The target is signal peptidase I from Pseudomonas.

Target sequence: MNKHARFMIRALPLTALMVAASLYVTTRYGVGIDPQKNTCLDWRVFIIDKHNTSVERDGIYAFKSTQMEPYFRNGTVIIKYVRGVTGDRVTVNTDQISINGAVRGQGLLLADKLGMPTTRYVRDEIVPLDKFWFMGTSSDSFDSRYWGYVGQSEVIGKAYPIW

Starting nanobody sequence: QVQLQESGGGLVQPGGSLRLSCAASGFTFSDYNTGWFRQAPGKEREFVAASSRGGVSTNYADSVKGRFTISTDNAKNTVYLQMNSLNSGDTAVYYCAADDNSDGIRLVPSFYDYWGQGTQVTVSS

Co-folded model of the target and the binder:
């Protein structure tokens, strides 16, 4: 086999490897777009690593909403910070939301729009096994302070802000 | 001052089409969540269609999916509702609404702070 034939034979496996790598990247990663530009998070576009579902405190994760109608259609992808993980202490009072004694949010501004007194959302409890407390950064974020924990089975993957 | 004005309502035969328009003043639609709601006589205002700020995602009531399309024209600062295959159940006053809620809760009327005056759509048999 001459030098040119050997080169072409070796080039085919490299091309196939590049195609396989491209398919791997496109199936592992997703793109998440925050439809509420500049409001809940500082970022609008995220890369979601669907193979990274090991939730860590203070990371950004995507999850698929369930049983949040009429507020969100079932299956809506939601991206927020995780501020509480299994074993953390969550304290919600009328003025602030704290995780392990550190203030992570302020206010229950949406209680009125939900038709409920703020006292409905007051709690002081330990995050259950394989449950997570999600929060946005804005004062009017619709997050776990109103709808509670998200389970491990609902987590899509870790979100990485790109813009 | 934020104001919304609907137009394009009227009388239409069953199976017909209409396009409603909602022009905004005092704000830019791309910065707000927008929605269409309707209210038939003796009934509560119900969700029809919604679009996130920037037009990134849309939602439709099950009763209108596949027949109605929400869209925006940022150059005209106007939101449209294209209504096709109309039937008598679509007869109502249609309202345009807008809000700037951070999470884009678009299916519930109580979350919208700004409303238009309404435009009548009548589907005659």
């Amino acid at each position: 086999m001459n030098k040119h034939a050997r080169f072409m034979i070796r080039a085919l496996p490299l091309t196939a490897l590049m195609v396989a790598a491209s398919l791997y990247v496109t199936t592992r990663y997703g793109v998440g777009i925050d439809p509420q530009k500049n409001t809940c998070l500082d970022w609008r576009v995220f890369i979601i690593d669907k193979h990274n579902t090991s939730v860590e405190r203070d990371g950004i994760y995507a999850f698929k909403s369930t049983q949040m109608e009429p507020y969100f259609r079932n299956g809506t992808v939601i991206i927020k910070y995780v501020r509480g993980v299994t074993g953390d202490r969550v304290t919600v009072n009328t003025d602030q939301i704290s995780i392990n004694g550190a203030v992570r949010g302020q206010g229950l501004l949406l209680a009125d729009k939900l038709g409920m007194p703020t006292t409905r959302y007051v709690r002081d409890e330990i995050v259950p096994l394989d449950k997570f407390w999600f929060m946005g950064t804005s004062s009017d974020s619709f997050d776990s302070r109103y709808w509670g924990y998200v389970g491990q089975s609902e987590v899509i993957g870790k979100a990485y802000p790109i813009w | 001052q934020v104001q919304l004005q609907e137009s394009g309502g009227g009388l239409v035969q069953p199976g017909g089409s209409l396009r409603l328009s909602c022009a905004a003043s005092g704000f830019t639609f791309s910065d707000y969540n927008t929605g269409w709601f309707r209210q038939a006589p003796g009934k509560e205002r119900e969700f029809v269609a919604a679009s996130s700020r920037g037009g990134v995602s849309t939602n439709y009531a099950d009763s209108v999916k596949g027949r109605f399309t929400i869209s925006t024209d940022n150059a005209k600062n106007t939101v449209y509702l294209q209504m096709n295959s109309l039937n008598s159940g679509d007869t109502a006053v249609y309202y345009c609404a807008a809000d700037d809620n951070s999470d884009g809760i678009r299916l519930v009327p109580s979350f919208y702070d700004y409303w238009g005056q309404g435009t009548q759509v009548t589907v005659s048999s």

Every structure and effect on binding described here comes from computation, not experiment.

## Mutant 1: V56I and R106F

In the starting binder, Val56 in CDR2 rests against target Pro35, and Arg106 in CDR3 has no lasting partner. Predicted affinity increases greatly with V56I and R106F, making this mutant the reference, the design that further substitutions build on and are compared with.

Ile56 only grazes target Ile33, while Phe106 settles against target Tyr71, Phe72 and Phe142, partly taking over from binder Ile105. Binder Asn59 and Leu107 gain hydrogen bonds to target Arg73 and Tyr71, respectively. Aromatic packing is a plausible explanation, though neither substitution is tested alone.

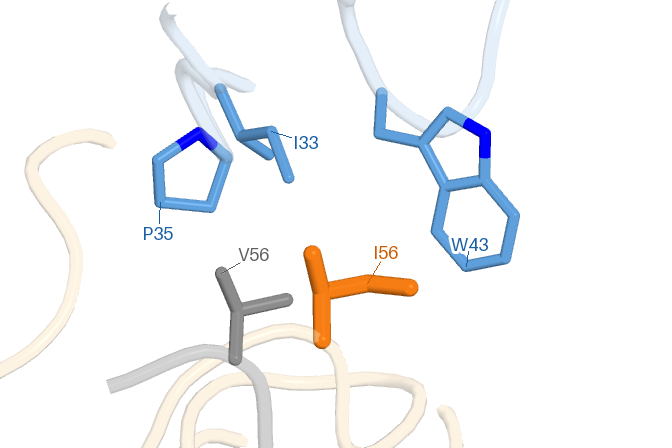
V56I, with the old side chain gray, the new one orange, and target Ile33, Pro35 and Trp43 blue. Only one of the repeated predictions is pictured each time, with dashes for its possible hydrogen bonds; the discussion ignores those that don't recur across predictions.

## Mutant 2: S102D

Binder Ser102 in CDR3 hydrogen-bonds to target Ser138 and Asp140. S102D is predicted to be neutral and is not kept. The aspartate instead lies against target Gln36 and Lys37, bonding to the latter's backbone, so the new contacts may offset the lost ones.

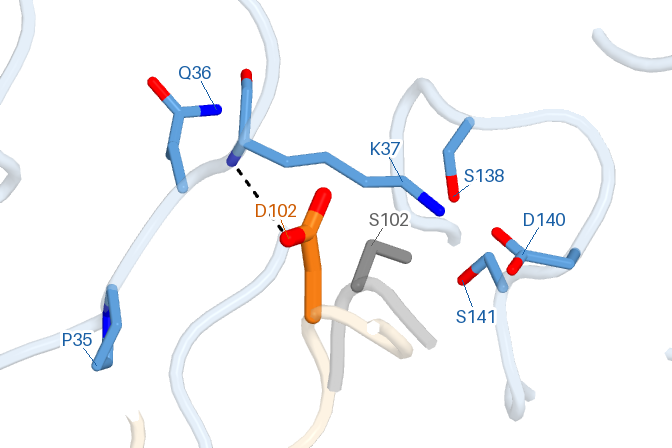
S102D with target Gln36, Lys37, Ser138 and Asp140.

## Mutant 3: F106R and D113K

F106R removes the ring lying against the target's aromatic patch, and D113K reverses a CDR3 charge paired with target Lys113. The mutant comes out behind in the prediction. The binder docks differently, its Arg106 forming a salt bridge with target Glu125 and its new lysine finding no steady partner. Either lost interaction could be responsible.

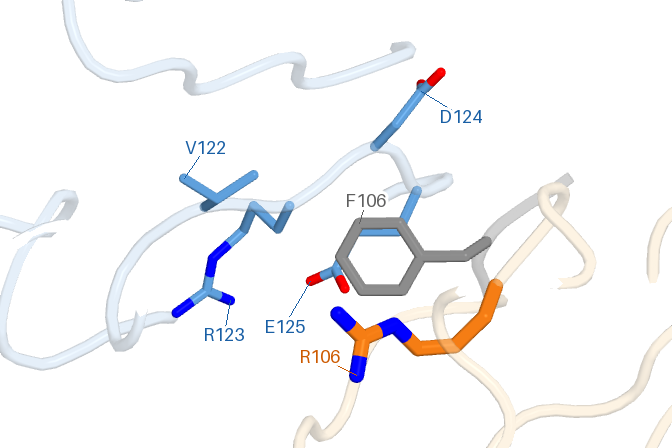
F106R near target Arg123, Asp124 and Glu125, with the old binder laid onto the new pose.

## Mutant 4: L107I

Binder Leu107 in CDR3 lies along target Tyr71, Phe72 and Arg73, with a backbone-to-backbone hydrogen bond to Tyr71. L107I is predicted to be damaging. Isoleucine retains all of this and adds target Pro70, so the contacts do not explain the result. Branching closer to the backbone may suit the loop less well.

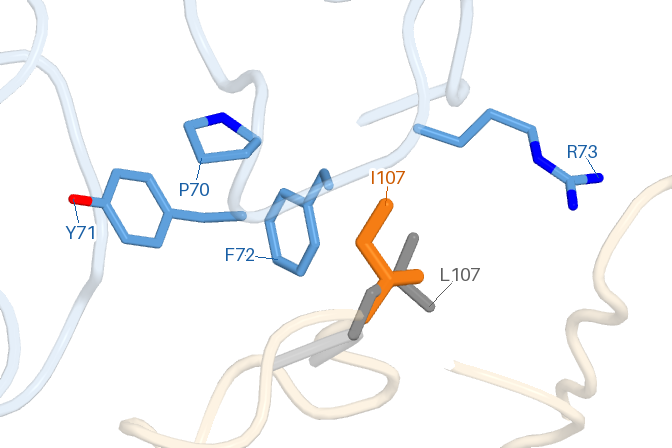
L107I beside target Pro70, Tyr71, Phe72 and Arg73.

## Mutant 5: S57Y

S57Y replaces a CDR2 serine that makes no consistent contact with the target. It is predicted to be beneficial and joins the reference. Tyr57 hydrogen-bonds to the backbone of target Ile33 and leans on target Pro35, while binder Ser110 gains packing against target Lys113. Tyrosine probably spans a gap that serine cannot, offering both a ring and a hydroxyl.

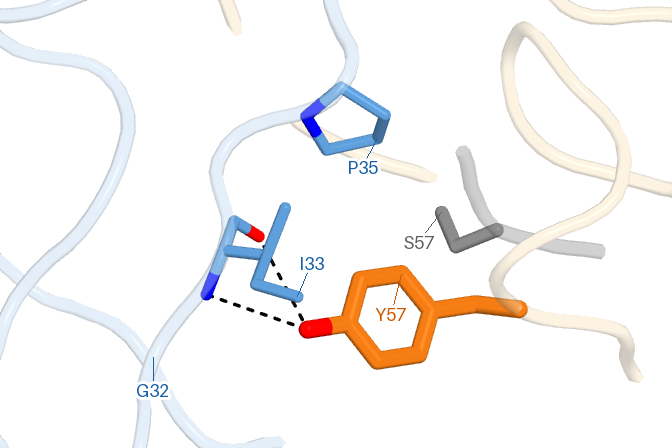
S57Y with target Gly32, Ile33 and Pro35.

## Mutant 6: D100W

Binder Asp100 in CDR3 only brushes target Asn38. With D100W, predicted affinity decreases sharply. Tryptophan makes just a glancing contact with target Asp140, which does little to explain so large a loss. The aspartate may help shape the loop.

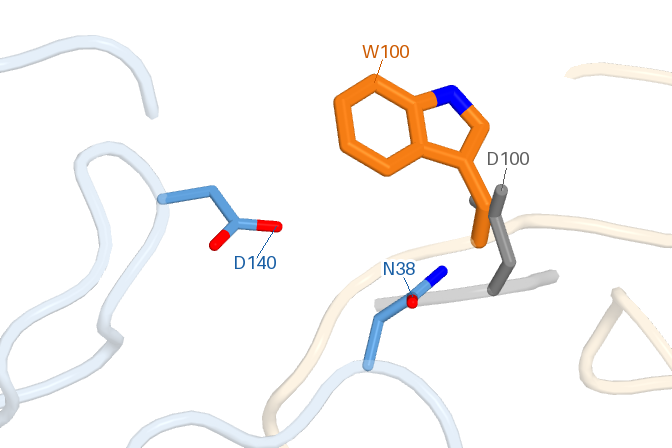
D100W with target Asn38 and Asp140.

## Mutant 7: F106V

F106V shrinks the binder side chain that now sits against target Phe72 and Phe142. The substitution is predicted to be deleterious. Valine reaches only Phe72. Binder Arg53 also loses a hydrogen bond and Ser110 its packing, although binder Phe111 gains a backbone hydrogen bond. Covering both target rings seems to take a larger hydrophobic group.

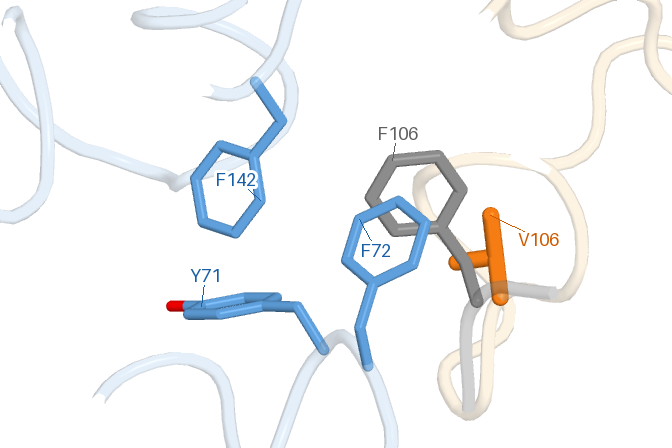
F106V with target Tyr71, Phe72 and Phe142.

## Mutant 8: L107P

L107P puts proline where the binder's leucine follows target Tyr71 to Arg73 and pairs with the Tyr71 backbone. The prediction places it far behind the reference. No reliable binding pose emerges. Proline lacks an amide hydrogen and restricts the chain, so it could disrupt that pairing.

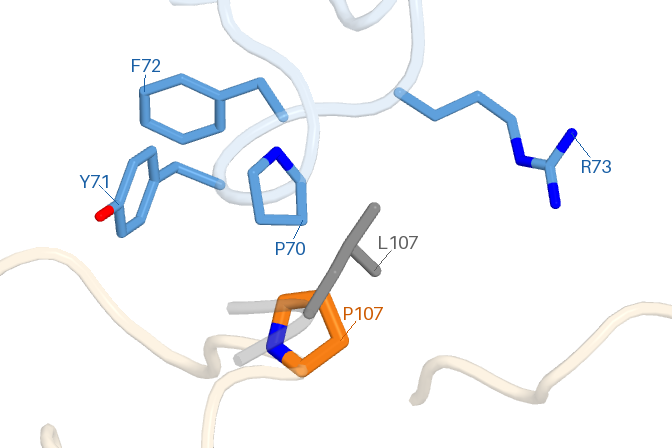
L107P with target Pro70, Tyr71, Phe72 and Arg73.

## Mutant 9: F106L and F111K

F106L and F111K replace two CDR3 rings: Phe106, against target Phe72 and Phe142, and Phe111, against target Tyr71, Leu110, Lys113 and Leu114. Together they are predicted to be severely damaging. The binder cannot be placed with confidence. Lysine is probably ill suited to a hydrophobic patch bordered by a positive charge, but its effect cannot be separated from that of F106L.

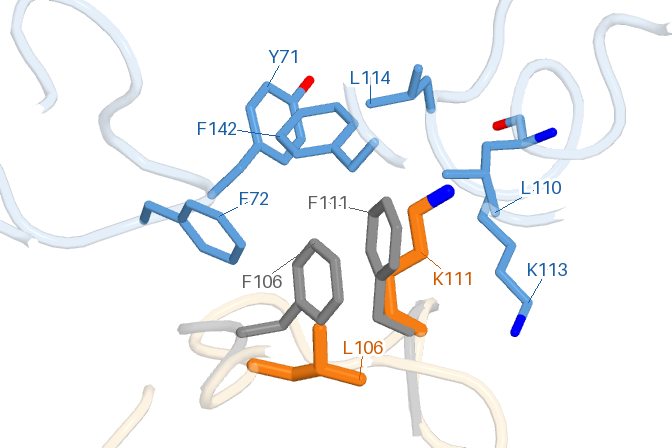
F111K and F106L laid onto the earlier design's pose, with target Tyr71, Phe72, Leu110, Lys113, Leu114 and Phe142.

## Mutant 10: D100P

D100P replaces the binder aspartate that skims target Asn38. Predicted affinity decreases. Proline scarcely meets target Asp140, and binder Ser102 loses its hydrogen bonds to that residue. Binder Arg53 also loses packing against target Pro35, while binder Asp103 gains it against target Ser141. These indirect changes suggest that Asp100 helps position its neighbors.

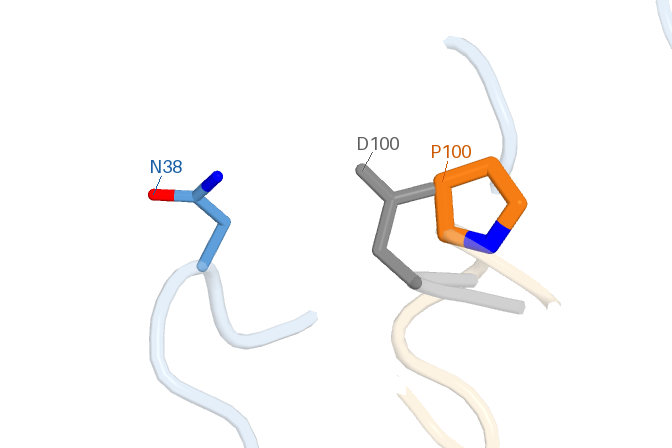
D100P with target Asn38.

## Mutant 11: I56L and N101R

Binder Ile56 rests on target Pro35, while Asn101 in CDR3 lightly touches target Gln36, Leu110, Lys113 and Asp140. Combining I56L with N101R is predicted to be strongly deleterious. Leu56 meets target Ile33, Arg101 presses against target Lys113, and binder Arg53 and Ser102 lose hydrogen bonds. Repulsion between the positive charges is a likely contributor, though I56L may share the cost.

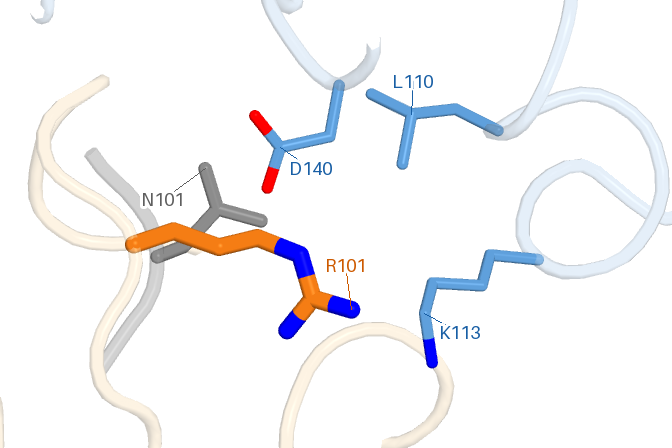
N101R with target Leu110, Lys113 and Asp140.

## Mutant 12: S110E

Binder Ser110 in CDR3 nestles against target Lys113 and hydrogen-bonds to its backbone. S110E comes out behind in the prediction. Despite its complementary charge, glutamate hardly contacts the lysine, and the hydrogen bond disappears. A small hydrogen-bond donor appears to fit better here.

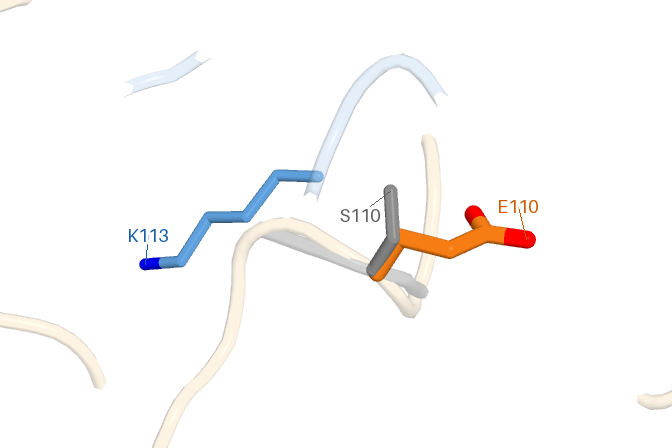
S110E beside target Lys113.

## Mutant 13: L107K

L107K introduces a charge where the binder's leucine contacts target Tyr71, Phe72 and Arg73. Predicted affinity decreases steeply. The pose is too uncertain to assign contacts, but lysine would plausibly pack less well against the rings and be repelled by the arginine.

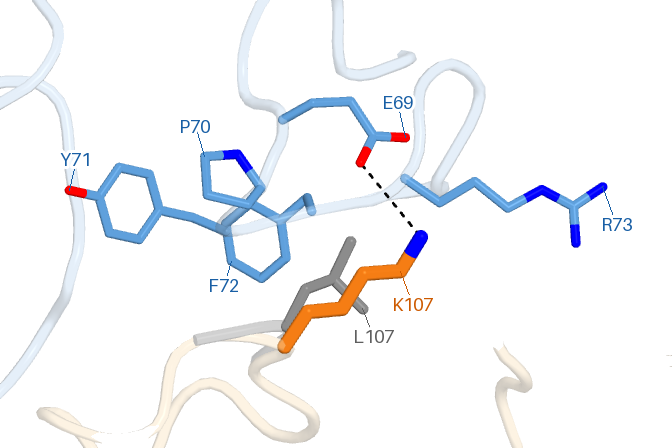
L107K with the target stretch from Glu69 to Arg73.

## Mutant 14: I105L

Binder Ile105 in CDR3 now has only marginal contact with target Tyr71 and Phe72. I105L is predicted to be advantageous, and this mutant becomes the reference. Leucine itself merely grazes Phe72, but binder Asn101 gains a hydrogen bond to target Lys113, and binder Leu107 reaches target Pro70. The benefit may come from how the surrounding loop settles.

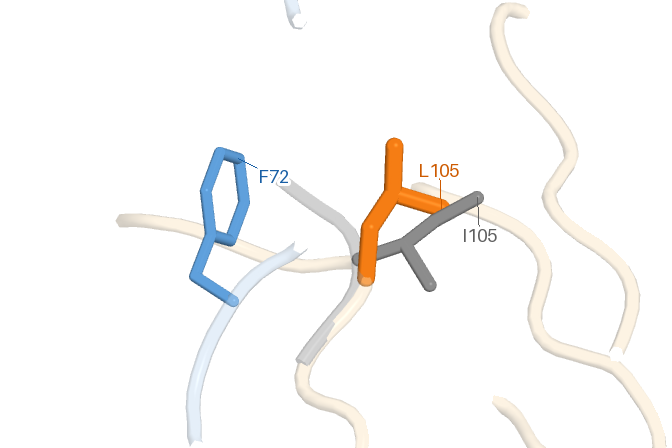
I105L beside target Phe72.

## Mutant 15: D31S and F111I

D31S alters a CDR1 residue that brushes target Lys37, and F111I replaces the ring against target Tyr71, Leu110, Lys113 and Leu114. In the prediction, the pair falls behind the reference. Ile111 keeps only target Lys113, and binder Ser110 loses its packing, although binder Asp100 gains a salt bridge to target Lys37. Reduced hydrophobic coverage seems the likelier cause, but D31S is not tested separately.

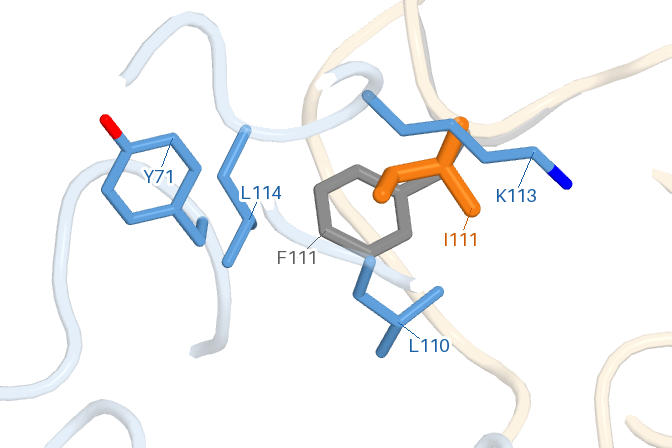
F111I with target Tyr71, Leu110, Lys113 and Leu114.

## Mutant 16: N59D and D113Q

Binder Asn59 in CDR2 touches and hydrogen-bonds to target Arg73, while binder Asp113 pairs with target Lys113. N59D with D113Q is predicted to be damaging. Asp59 forms a salt bridge with Arg73, but Gln113 has no stable partner, and binder Asn101 shifts its hydrogen bonding from target Lys113 to Asp140. The losses at that lysine may outweigh the new bridge, although neither substitution is isolated.

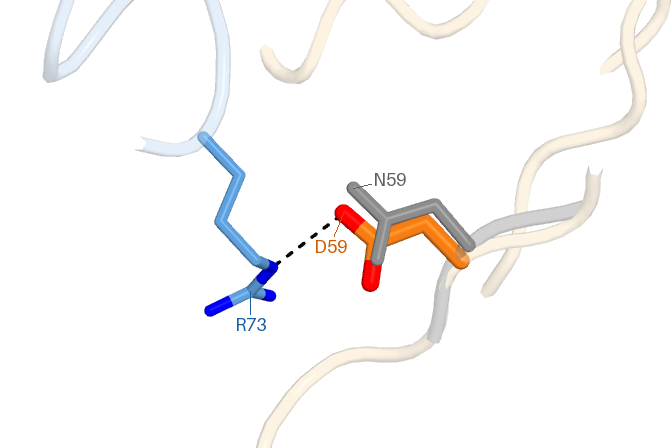
N59D beside target Arg73.

## Mutant 17: S110D and F111D

S110D and F111D replace the binder serine bonded to the backbone of target Lys113 and the ring covering the adjacent hydrophobic patch. This mutant comes out far behind in the prediction. No dependable pose is found. Burying neighboring carboxylates there would probably be costly, though each one's share is unknown.

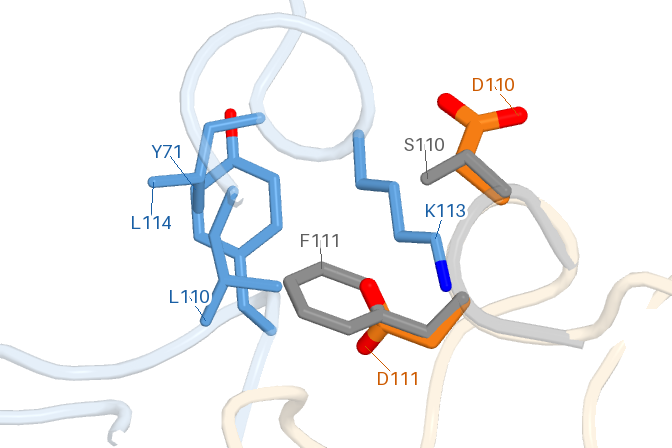
F111D and S110D laid onto the earlier design's pose, with target Tyr71, Leu110, Lys113 and Leu114.

## The final design and what the predictions favor

Mutant 14 is the best design overall, carrying V56I, S57Y, I105L and R106F. Its interface is confidently modelled, and its predicted affinity is far above that of the starting nanobody.

Final sequence: QVQLQESGGGLVQPGGSLRLSCAASGFTFSDYNTGWFRQAPGKEREFVAASSRGGIYTNYADSVKGRFTISTDNAKNTVYLQMNSLNSGDTAVYYCAADDNSDGLFLVPSFYDYWGQGTQVTVSS

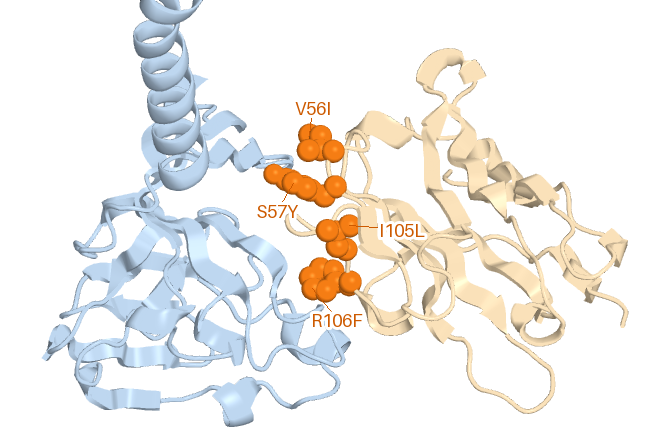
The final complex, with the target pale blue, the binder pale orange and side chains that differ from the start as orange spheres.

The predictions favor a hydrophobic center in the binder's CDR3: Phe106 against target Phe72 and Phe142, Leu107 along target Pro70 to Arg73, and Phe111 against target Tyr71, Leu110 and Leu114. Leucine is preferred to isoleucine at binder positions 105 and 107, and Tyr57 extends the CDR2 contact with target Ile33 and Pro35.

Around this center, the favored design keeps short polar side chains. Binder Asn101, Ser110 and Asp113 engage target Lys113, and binder Ser102 bonds to target Ser138 and Asp140, though aspartate is tolerated in its place. Binder Asp103 pairs with target Lys80 but is never varied.

The predictions disfavor replacing binder Asp100 with tryptophan or proline, shrinking Phe106, placing proline or lysine at 107, and putting glutamate at 110. On the weaker evidence of paired substitutions, they also argue against arginine at binder position 101 and against giving up the ring of Phe111 or the negative charge of Asp113.